Designing a nanobody against the heat-inducible transcription repressor HrcA

Target, HrcA from Lactobacillaceae: MLTDRQSLILATIVKDYAKNGKAVGSKTLLQDLDLGVSSATIRNEMAVLEDRGLLQKSIHLLEECLRKADIAITLIG

Starting nanobody, numbered sequentially along its chain: EVQLVESGGGLVQPGGSLRLSCAASGFTISDYFMAWFRQAPGKEREGVSGIDIEIGRTYYADSVKGRFTISSDNAKNTVYLQMNSLRPEDTAVYYCAREDDYVWSQLKENDDIYWGKGTLVTVSS

Co-folded model of the target and the binder:
Amino acid sequence: MLTDRQSLILATIVKDYAKNGKAVGSKTLLQDLDLGVSSATIRNEMAVLEDRGLLQKSIHLLEECLRKADIAITLIG
Amino acid sequence: EVQLVESGGGLVQPGGSLRLSCAASGFTISDYFMAWFRQAPGKEREGVSGIDIEIGRTYYADSVKGRFTISSDNAKNTVYLQMNSLRPEDTAVYYCAREDDYVWSQLKENDDIYWGKGTLVTVSS
């Protein structure tokens, strides 16, 4: 089960990837979320998400959704 | 001034070993995520290994797990890549990097990276 902070970090990474095509990094997360924690804490939370495969799986799923949407847009054209 | 100077590259036979060094200056390596990338001729640069000294974690691309080991000597401000069981497909220029805005999950370069000059590793019979 993810903590509230871990869930927020994951959601932020996925949302920014959907907007910008890039996963948000640890420095950007620290600055943007203003959680009152150290950069090491942010990287530790990212490591937990990575160990569970959630970062990789979430980005992969999003990429598949975007690819399918792009195909649909092209066919409608 | 941030500088990264790689050394230890060379010609080695398949199955052989090399140890790459990355001497850092202008910053303390224990404060940053440090990584090795490589670029083979005609291919995109890819992530190989990373170390986060502050949180005590190491990271490896699947293609090198079990064969490569990243480490550091904080007193010398130097990161190492021990490469064992080398294969011809490991032939590449190897770059040391400092990633200020760490994202390992995609094996892709992020925008906020400081690069070394690279050291050539050739694995050939």
């Amino acid at each position: 089960m993810l903590t509230d902070r871990q869930s927020l970090i994951l959601a932020t990474i996925v949302k920014d990837y959907a907007k910008n095509g890039k996963a948000v990094g640890s420095k950007t997360l620290l600055q943007d979320l203003d959680l009152g924690v150290s950069s090491a804490t942010i990287r530790n939370e990212m490591a937990v998400l990575e160990d569970r495969g959630l970062l990789q799986k979430s980005i992969h799923l999003l990429e598949e959704c975007l690819r399918k949407a792009d195909i649909a847009i092209t066919l409608i054209g | 001034e941030v500088q990264l100077v790689e050394s230890g590259g060379g010609l080695v036979q398949p199955g052989g070993s090399l140890r790459l060094s990355c001497a850092a200056s202008g910053f303390t390596i224990s404060d940053y995520f440090m990584a090795w990338f490589r670029q083979a001729p005609g291919k995109e640069r890819e992530g190989v290994s990373g170390i986060d000294i502050e949180i005590g974690r190491t990271y490896y691309a699947d293609s090198v797990k079990g064969r490569f080991t990243i480490s550091s000597d904080n007193a010398k401000n130097t990161v190492y890549l021990q490469m064992n069981s080398l294969r011809p497909e490991d032939t590449a220029v190897y770059y040391c990097a400092r990633e200020d805005d760490y994202v390992w999950s995609q094996l892709k370069e992020n925008d906020d990276i400081y690069w070394g000059k690279g050291t050539l590793v050739t694995v050939s019979s």

All structures and binding outcomes here are computed predictions, not measurements.

1. Problem: What happens when the nanobody takes Tyr59 to Gly and Asp101 to His? Tyr59 grazes the target's Ala47 and Glu50, while Asp101 packs on its Gly25 and Lys27 and hydrogen-bonds along Ser26 to Thr28. Solution: The predicted effect is negative, and the starting design remains the running best. No reliable pose emerges, perhaps because histidine cannot reproduce those hydrogen bonds, though either mutation could be responsible.

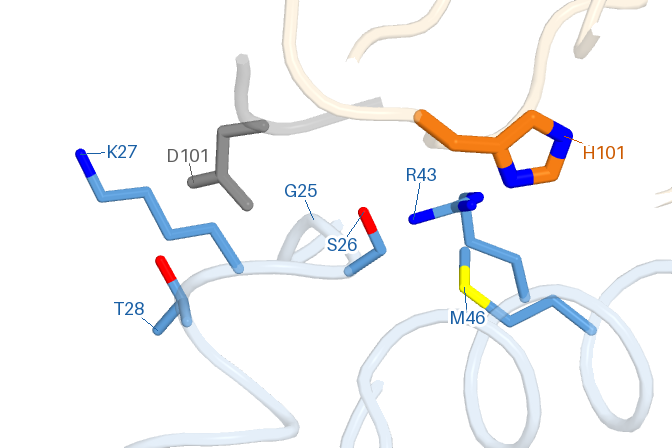
Asp101 to His, overlaid on the earlier pose near target Gly25 to Thr28, with the old side chain gray, the new one orange and target residues blue. Here and below, any dashes link polar atoms that lie close in one sampled model; the description keeps to bonds found in a majority of the models.

2. Problem: How do Arg57 to Val, Tyr102 to Phe and Val103 to Gly fare? Arg57 salt-bridges to target Asp51, Tyr102 contacts target Ser26, Met46 and Glu50, and Val103 rests on target Ala23. Solution: Predicted binding is about unchanged, so none is kept. The Asp51 bridge and Glu50 hydrogen bond disappear, but Phe102 adds packing on target Arg43, possibly compensating.

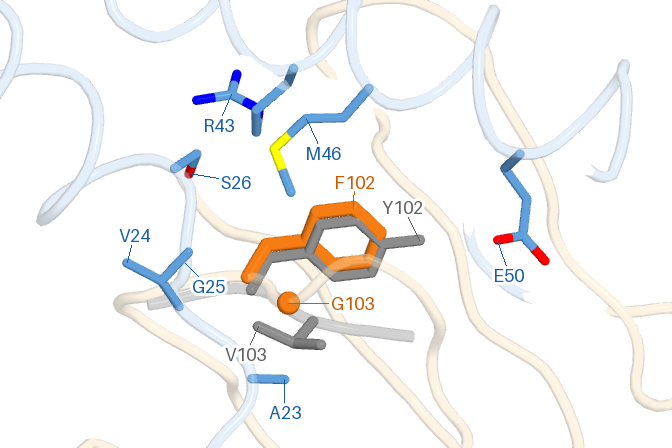
Tyr102 to Phe and Val103 to Gly, near target Ala23, Ser26, Arg43, Met46 and Glu50.

3. Problem: What comes of Ser105 to Met and Asp111 to Glu? Ser105 brushes target Glu50, and Asp111 pairs with target Lys22. Solution: The modelled interface holds level, and the running best stands. Met105 still only brushes Glu50, and Glu111 loses the salt bridge, which appears dispensable.

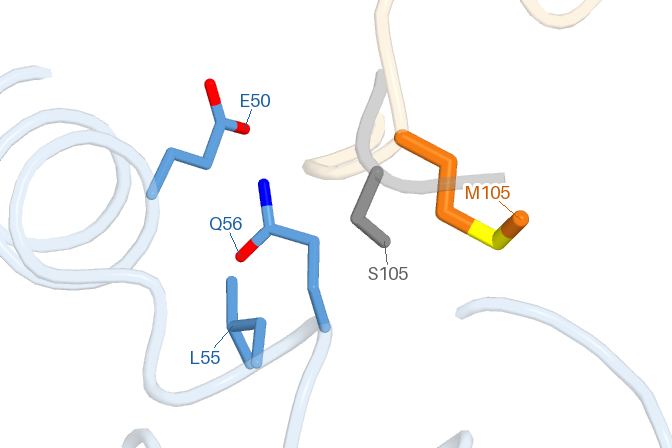
Ser105 to Met, near target Glu50, Leu55 and Gln56.

4. Problem: What about Asp101 to Gln with Ser105 to Lys? Asp101 grips target Gly25 to Thr28, while Ser105 hardly reaches the target. Solution: The pair is predicted to boost binding and becomes the running best. Gln101 keeps the packing and the hydrogen bonds to the target backbone, and Lys105 finds no stable partner. A neutral amide may suit that backbone better, but neither mutation is tested alone.

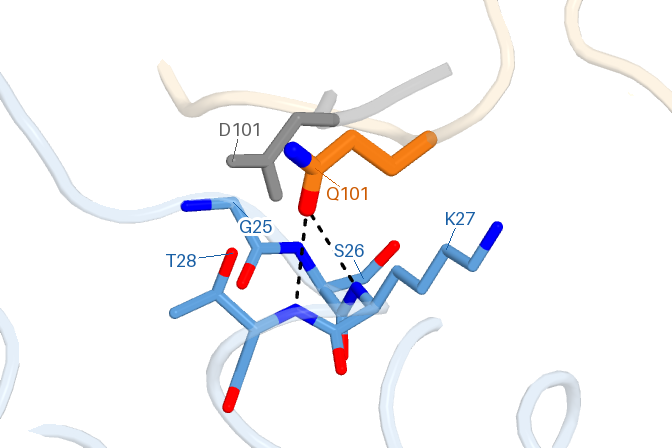
Asp101 to Gln, beside target Gly25, Ser26, Lys27 and Thr28.

5. Problem: How does the design respond to Tyr102 to Leu and Lys108 to Glu? Tyr102 packs on target Met46 and hydrogen-bonds to target Ser26 and Glu50; Lys108 has no lasting contact. Solution: The modelled interface deteriorates, and both are dropped. Leu102 keeps the Ser26 bonds and packs on target Arg43 and Met46, while the binder's Trp104 shifts from target Glu50 and Gln56 to Ile13 and Tyr17. The lost Glu50 hydrogen bond or the charge reversal at 108 may contribute.

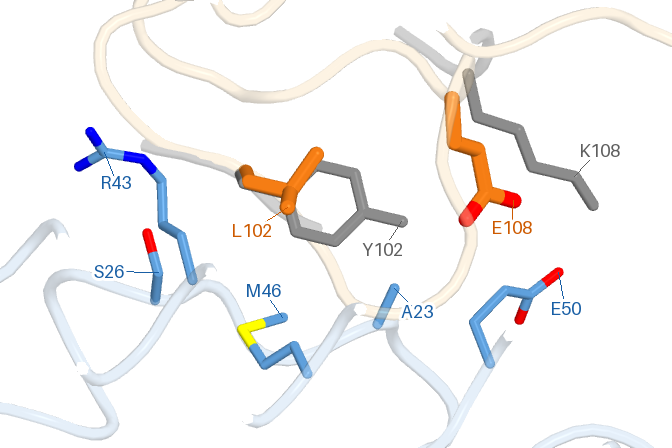
Tyr102 to Leu and Lys108 to Glu, near target Ala23, Ser26, Arg43, Met46 and Glu50.

6. Problem: What follows from Glu54 to Tyr and Tyr102 to Phe? Glu54 touches target Ala40 and salt-bridges to target Arg43; Tyr102 holds target Ser26, Met46 and Glu50. Solution: This variant is expected to be a weaker binder and is set aside. Its pose is uncertain. Since Phe102 was tolerated in trial 2, suspicion leans toward losing the acid beside Arg43.

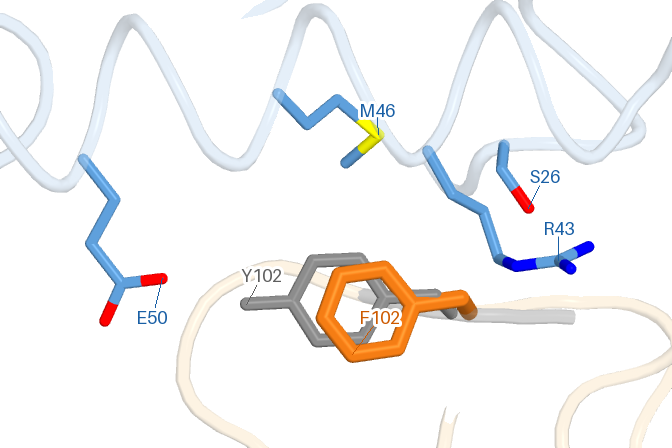
Tyr102 to Phe, near target Ser26, Arg43, Met46 and Glu50.

7. Problem: Does Gln106 to Asn matter on its own? Gln106 has no consistent target contact. Solution: The predicted effect is neutral, leaving the running best in place. The shorter amide finds no partner either.

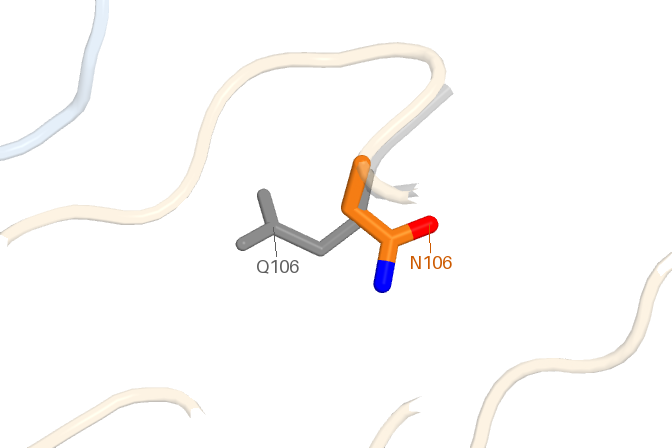
Gln106 to Asn, with no target residue close enough to show.

8. Problem: What do Ile55 to Asn and Asp100 to Val do? Ile55 lies against target Ala40, Arg43 and Asn44, and Asp100 skims target Lys27. Solution: They are predicted to diminish binding sharply and are discarded. No dependable pose forms. Losing nonpolar packing on the helix, or an acid near Lys27, could explain it.

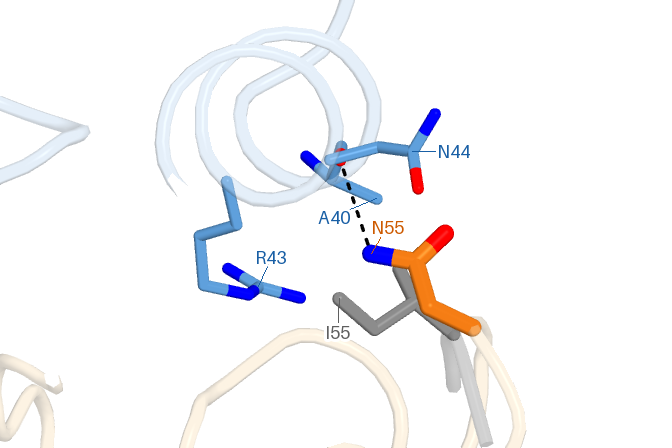
Ile55 to Asn, beside target Ala40, Arg43 and Asn44.

9. Problem: How do Ile29 to Phe, Tyr102 to Leu and Lys105 to Pro work together? Of the old residues, only Tyr102 steadily engages the target, at Ser26, Met46 and Glu50. Solution: The modelled interface improves, making this the running best. Pro105 packs on target Tyr17 and Ala23, Leu102 on target Arg43 and Met46, and the binder's Trp104 gains target Ile13 and Tyr17; Phe29 makes no stable contact. Trial 5 also had Leu102 and this tryptophan packing, so proline's nonpolar, rigid ring may be the difference, though that is not isolated.

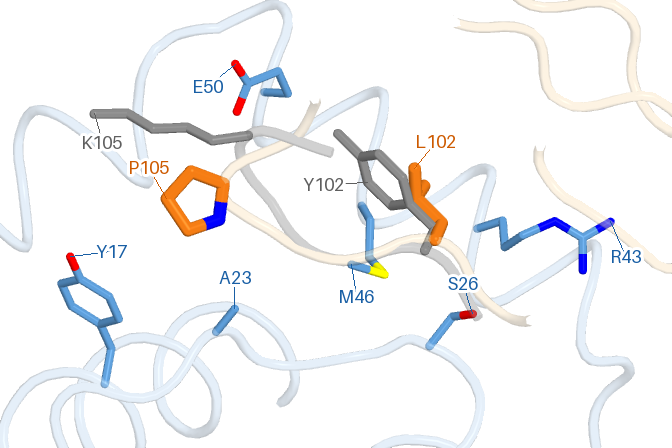
Tyr102 to Leu and Lys105 to Pro, near target Tyr17, Ala23, Arg43 and Met46.

10. Problem: What does Gln106 to Asn do in this background? Gln106 now grazes target Glu50. Solution: The predicted effect is strongly positive, and the variant becomes the running best. Asn106 hydrogen-bonds to Glu50, taking over from the binder's Trp104. The binder's Asp100 gains a salt bridge to target Lys27, and its Lys108 packs on target Ala23. Given trial 7, the mutations of trial 9 probably position the loop so that the shorter amide fits.

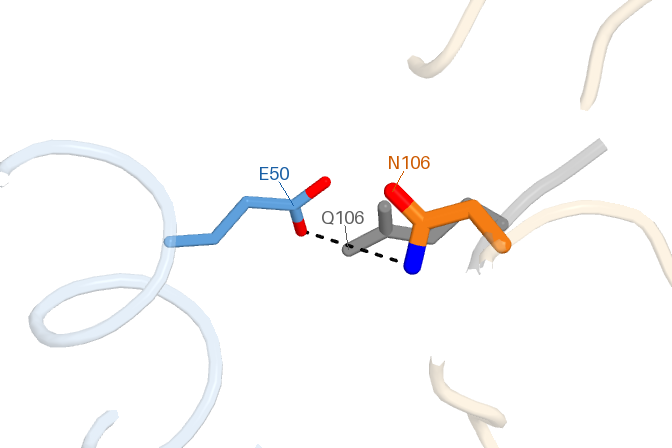
Gln106 to Asn, beside target Glu50.

11. Problem: What is the effect of Leu102 to Trp and Lys108 to Arg? Leu102 bonds to target Ser26 and packs on target Arg43 and Met46; Lys108 touches target Ala23. Solution: A much weaker binder is expected, so neither is kept. Trp102 also reaches target Glu50, but Arg108 leaves Ala23, and the binder loses Ile55's packing on Arg43 and Asp100's salt bridge. The bulky ring may displace its neighbors.

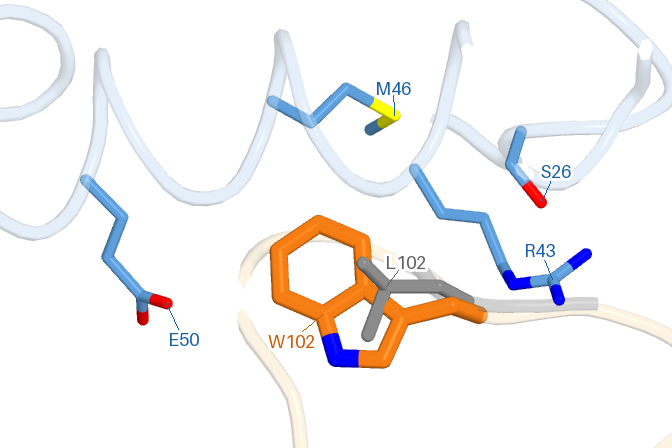
Leu102 to Trp, near target Ser26, Arg43, Met46 and Glu50.

12. Problem: How about Gln101 to Ser with Trp104 to Ile? Gln101 holds target Gly25 to Lys27. Trp104 nestles against target Ile13, Tyr17, Leu55 and Ile59, with a backbone bond to target Val24. Solution: The modelled interface deteriorates badly, and the running best stands. No credible pose remains; the smaller side chains probably cannot reach the loop or fill the hydrophobic patch.

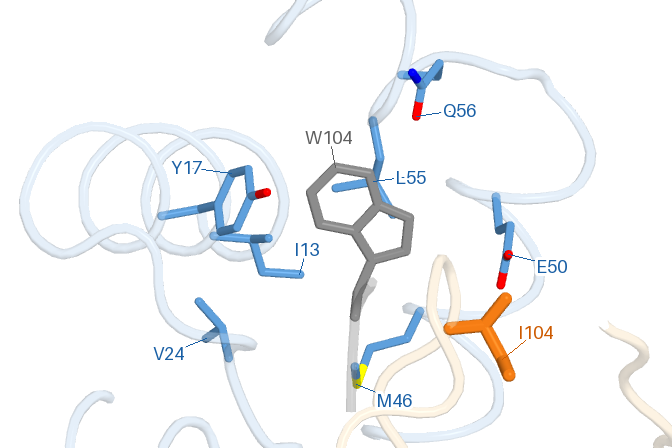
Trp104 to Ile, overlaid on the earlier pose near target Ile13, Tyr17, Val24 and Leu55.

13. Problem: Does Asp111 to Glu alone change anything? Asp111 now has no regular target partner. Solution: Predicted binding barely moves, and the mutation is not kept. Glu111 also stays clear of the target, so the extra length seems irrelevant.

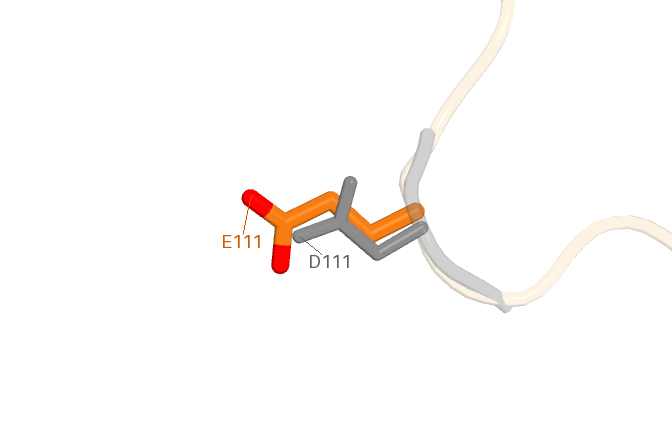
Asp111 to Glu, with no target residue near enough to draw.

14. Problem: What results from Glu54 to Ala, Gln101 to Thr and Val103 to Asn? Glu54 pairs with target Arg43, while Gln101 and Val103 together cover target Ala23 to Lys27. Solution: The predicted effect is strongly negative, and all are dropped. The pose is unresolved, plausibly because helix and loop contacts are disturbed at once.

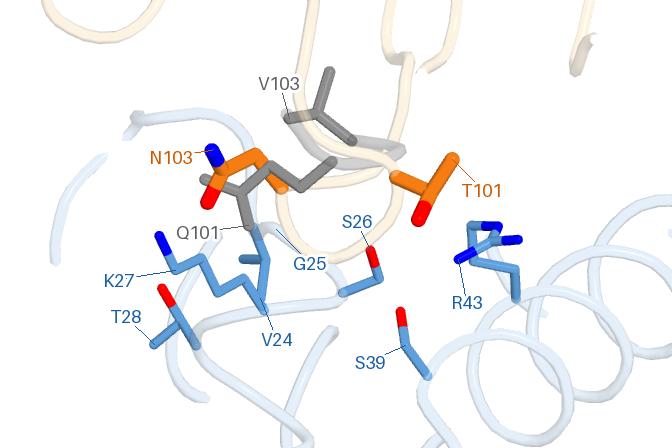
Gln101 to Thr and Val103 to Asn, overlaid on the earlier pose near target Val24 to Thr28.

15. Problem: Where do Asp100 to Ile and Leu102 to Met lead? Asp100 salt-bridges to target Lys27, and Leu102 contacts target Ser26, Arg43 and Met46. Solution: The pair is predicted to diminish binding greatly and is not kept. Met102 preserves leucine's contacts, but Ile100 only skims Lys27, and the binder's Asn106 and Lys108 lose their partners. The missing charge pair is a plausible cause, though methionine may contribute.

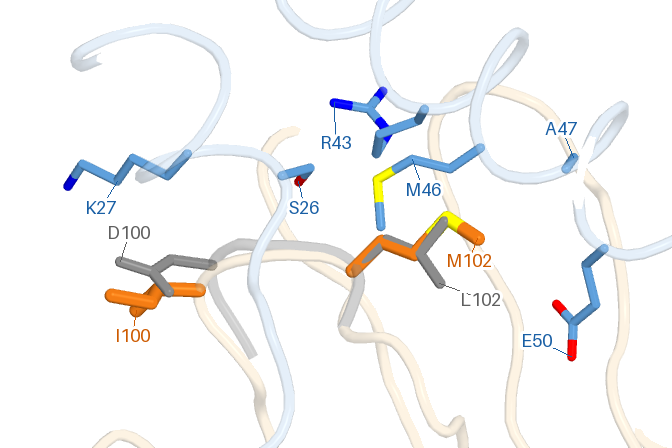
Leu102 to Met and Asp100 to Ile, near target Ser26, Lys27, Arg43 and Met46.

16. Problem: What does Leu102 to Phe do alone? Leu102 sits against target Arg43 and Met46, bonded to target Ser26. Solution: A far weaker binder is expected, and leucine stays. Phe102 makes the same contacts, yet the binder loses Asp100's salt bridge to target Lys27 and Lys108's packing on target Ala23. Although tolerated in trial 2, the ring may nudge this version of the loop out of place.

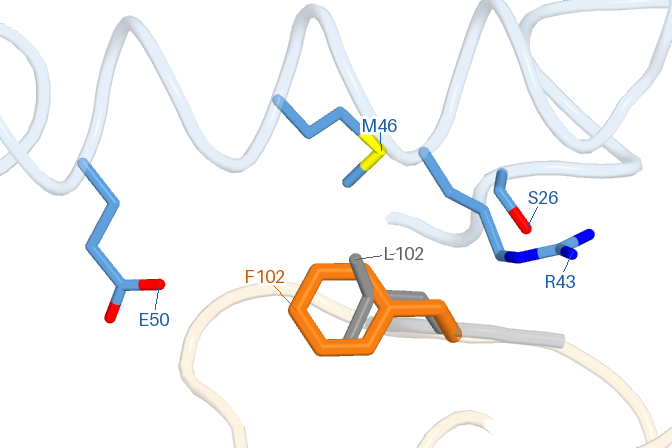
Leu102 to Phe, near target Ser26, Arg43, Met46 and Glu50.

The best design overall comes from trial 10. It carries Ile29 to Phe, Asp101 to Gln, Tyr102 to Leu, Ser105 to Pro and Gln106 to Asn, and is predicted to bind far better than the start, with a confidently modelled interface.

Its sequence: EVQLVESGGGLVQPGGSLRLSCAASGFTFSDYFMAWFRQAPGKEREGVSGIDIEIGRTYYADSVKGRFTISSDNAKNTVYLQMNSLRPEDTAVYYCAREDQLVWPNLKENDDIYWGKGTLVTVSS

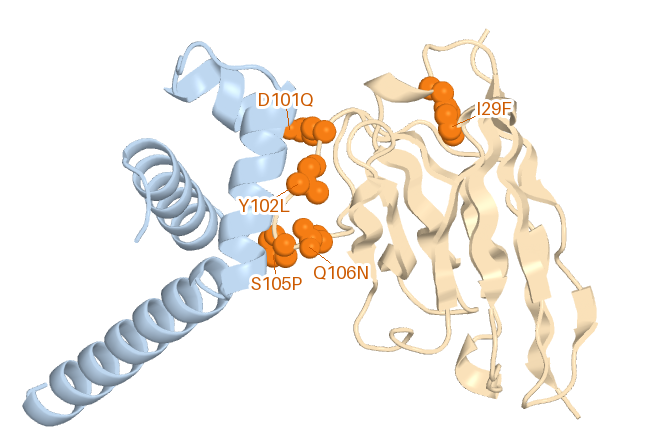
The final complex, with the target pale blue, the binder pale orange and side chains that differ from the start as orange spheres.

What does HrcA want from a binder? The predictions favor a CDR3 loop lying along target Ala23 to Lys27. On the binder, that means an acid at 100 for target Lys27, glutamine at 101 for the target backbone, and leucine at 102 against target Arg43 and Met46. Nonpolar Val103, Trp104 and Pro105 cover the target's loop and its hydrophobic patch of Ile13, Tyr17, Leu55 and Ile59. In that setting, asparagine at 106 is favored for target Glu50, and Lys108 rests on target Ala23. In CDR2, the binder's Asp52, Glu54 and Ile55 surround target Arg43 with negative charge and packing, while Arg57's bridge to target Asp51 seems less essential.

The predictions disfavor an aromatic ring at binder position 102 once Pro105 and Asn106 are present. With less certainty, since these mutations came in combinations, they also argue against removing the acids at 54 and 100, making 55 polar, or swapping Gln101 or Trp104 for smaller residues.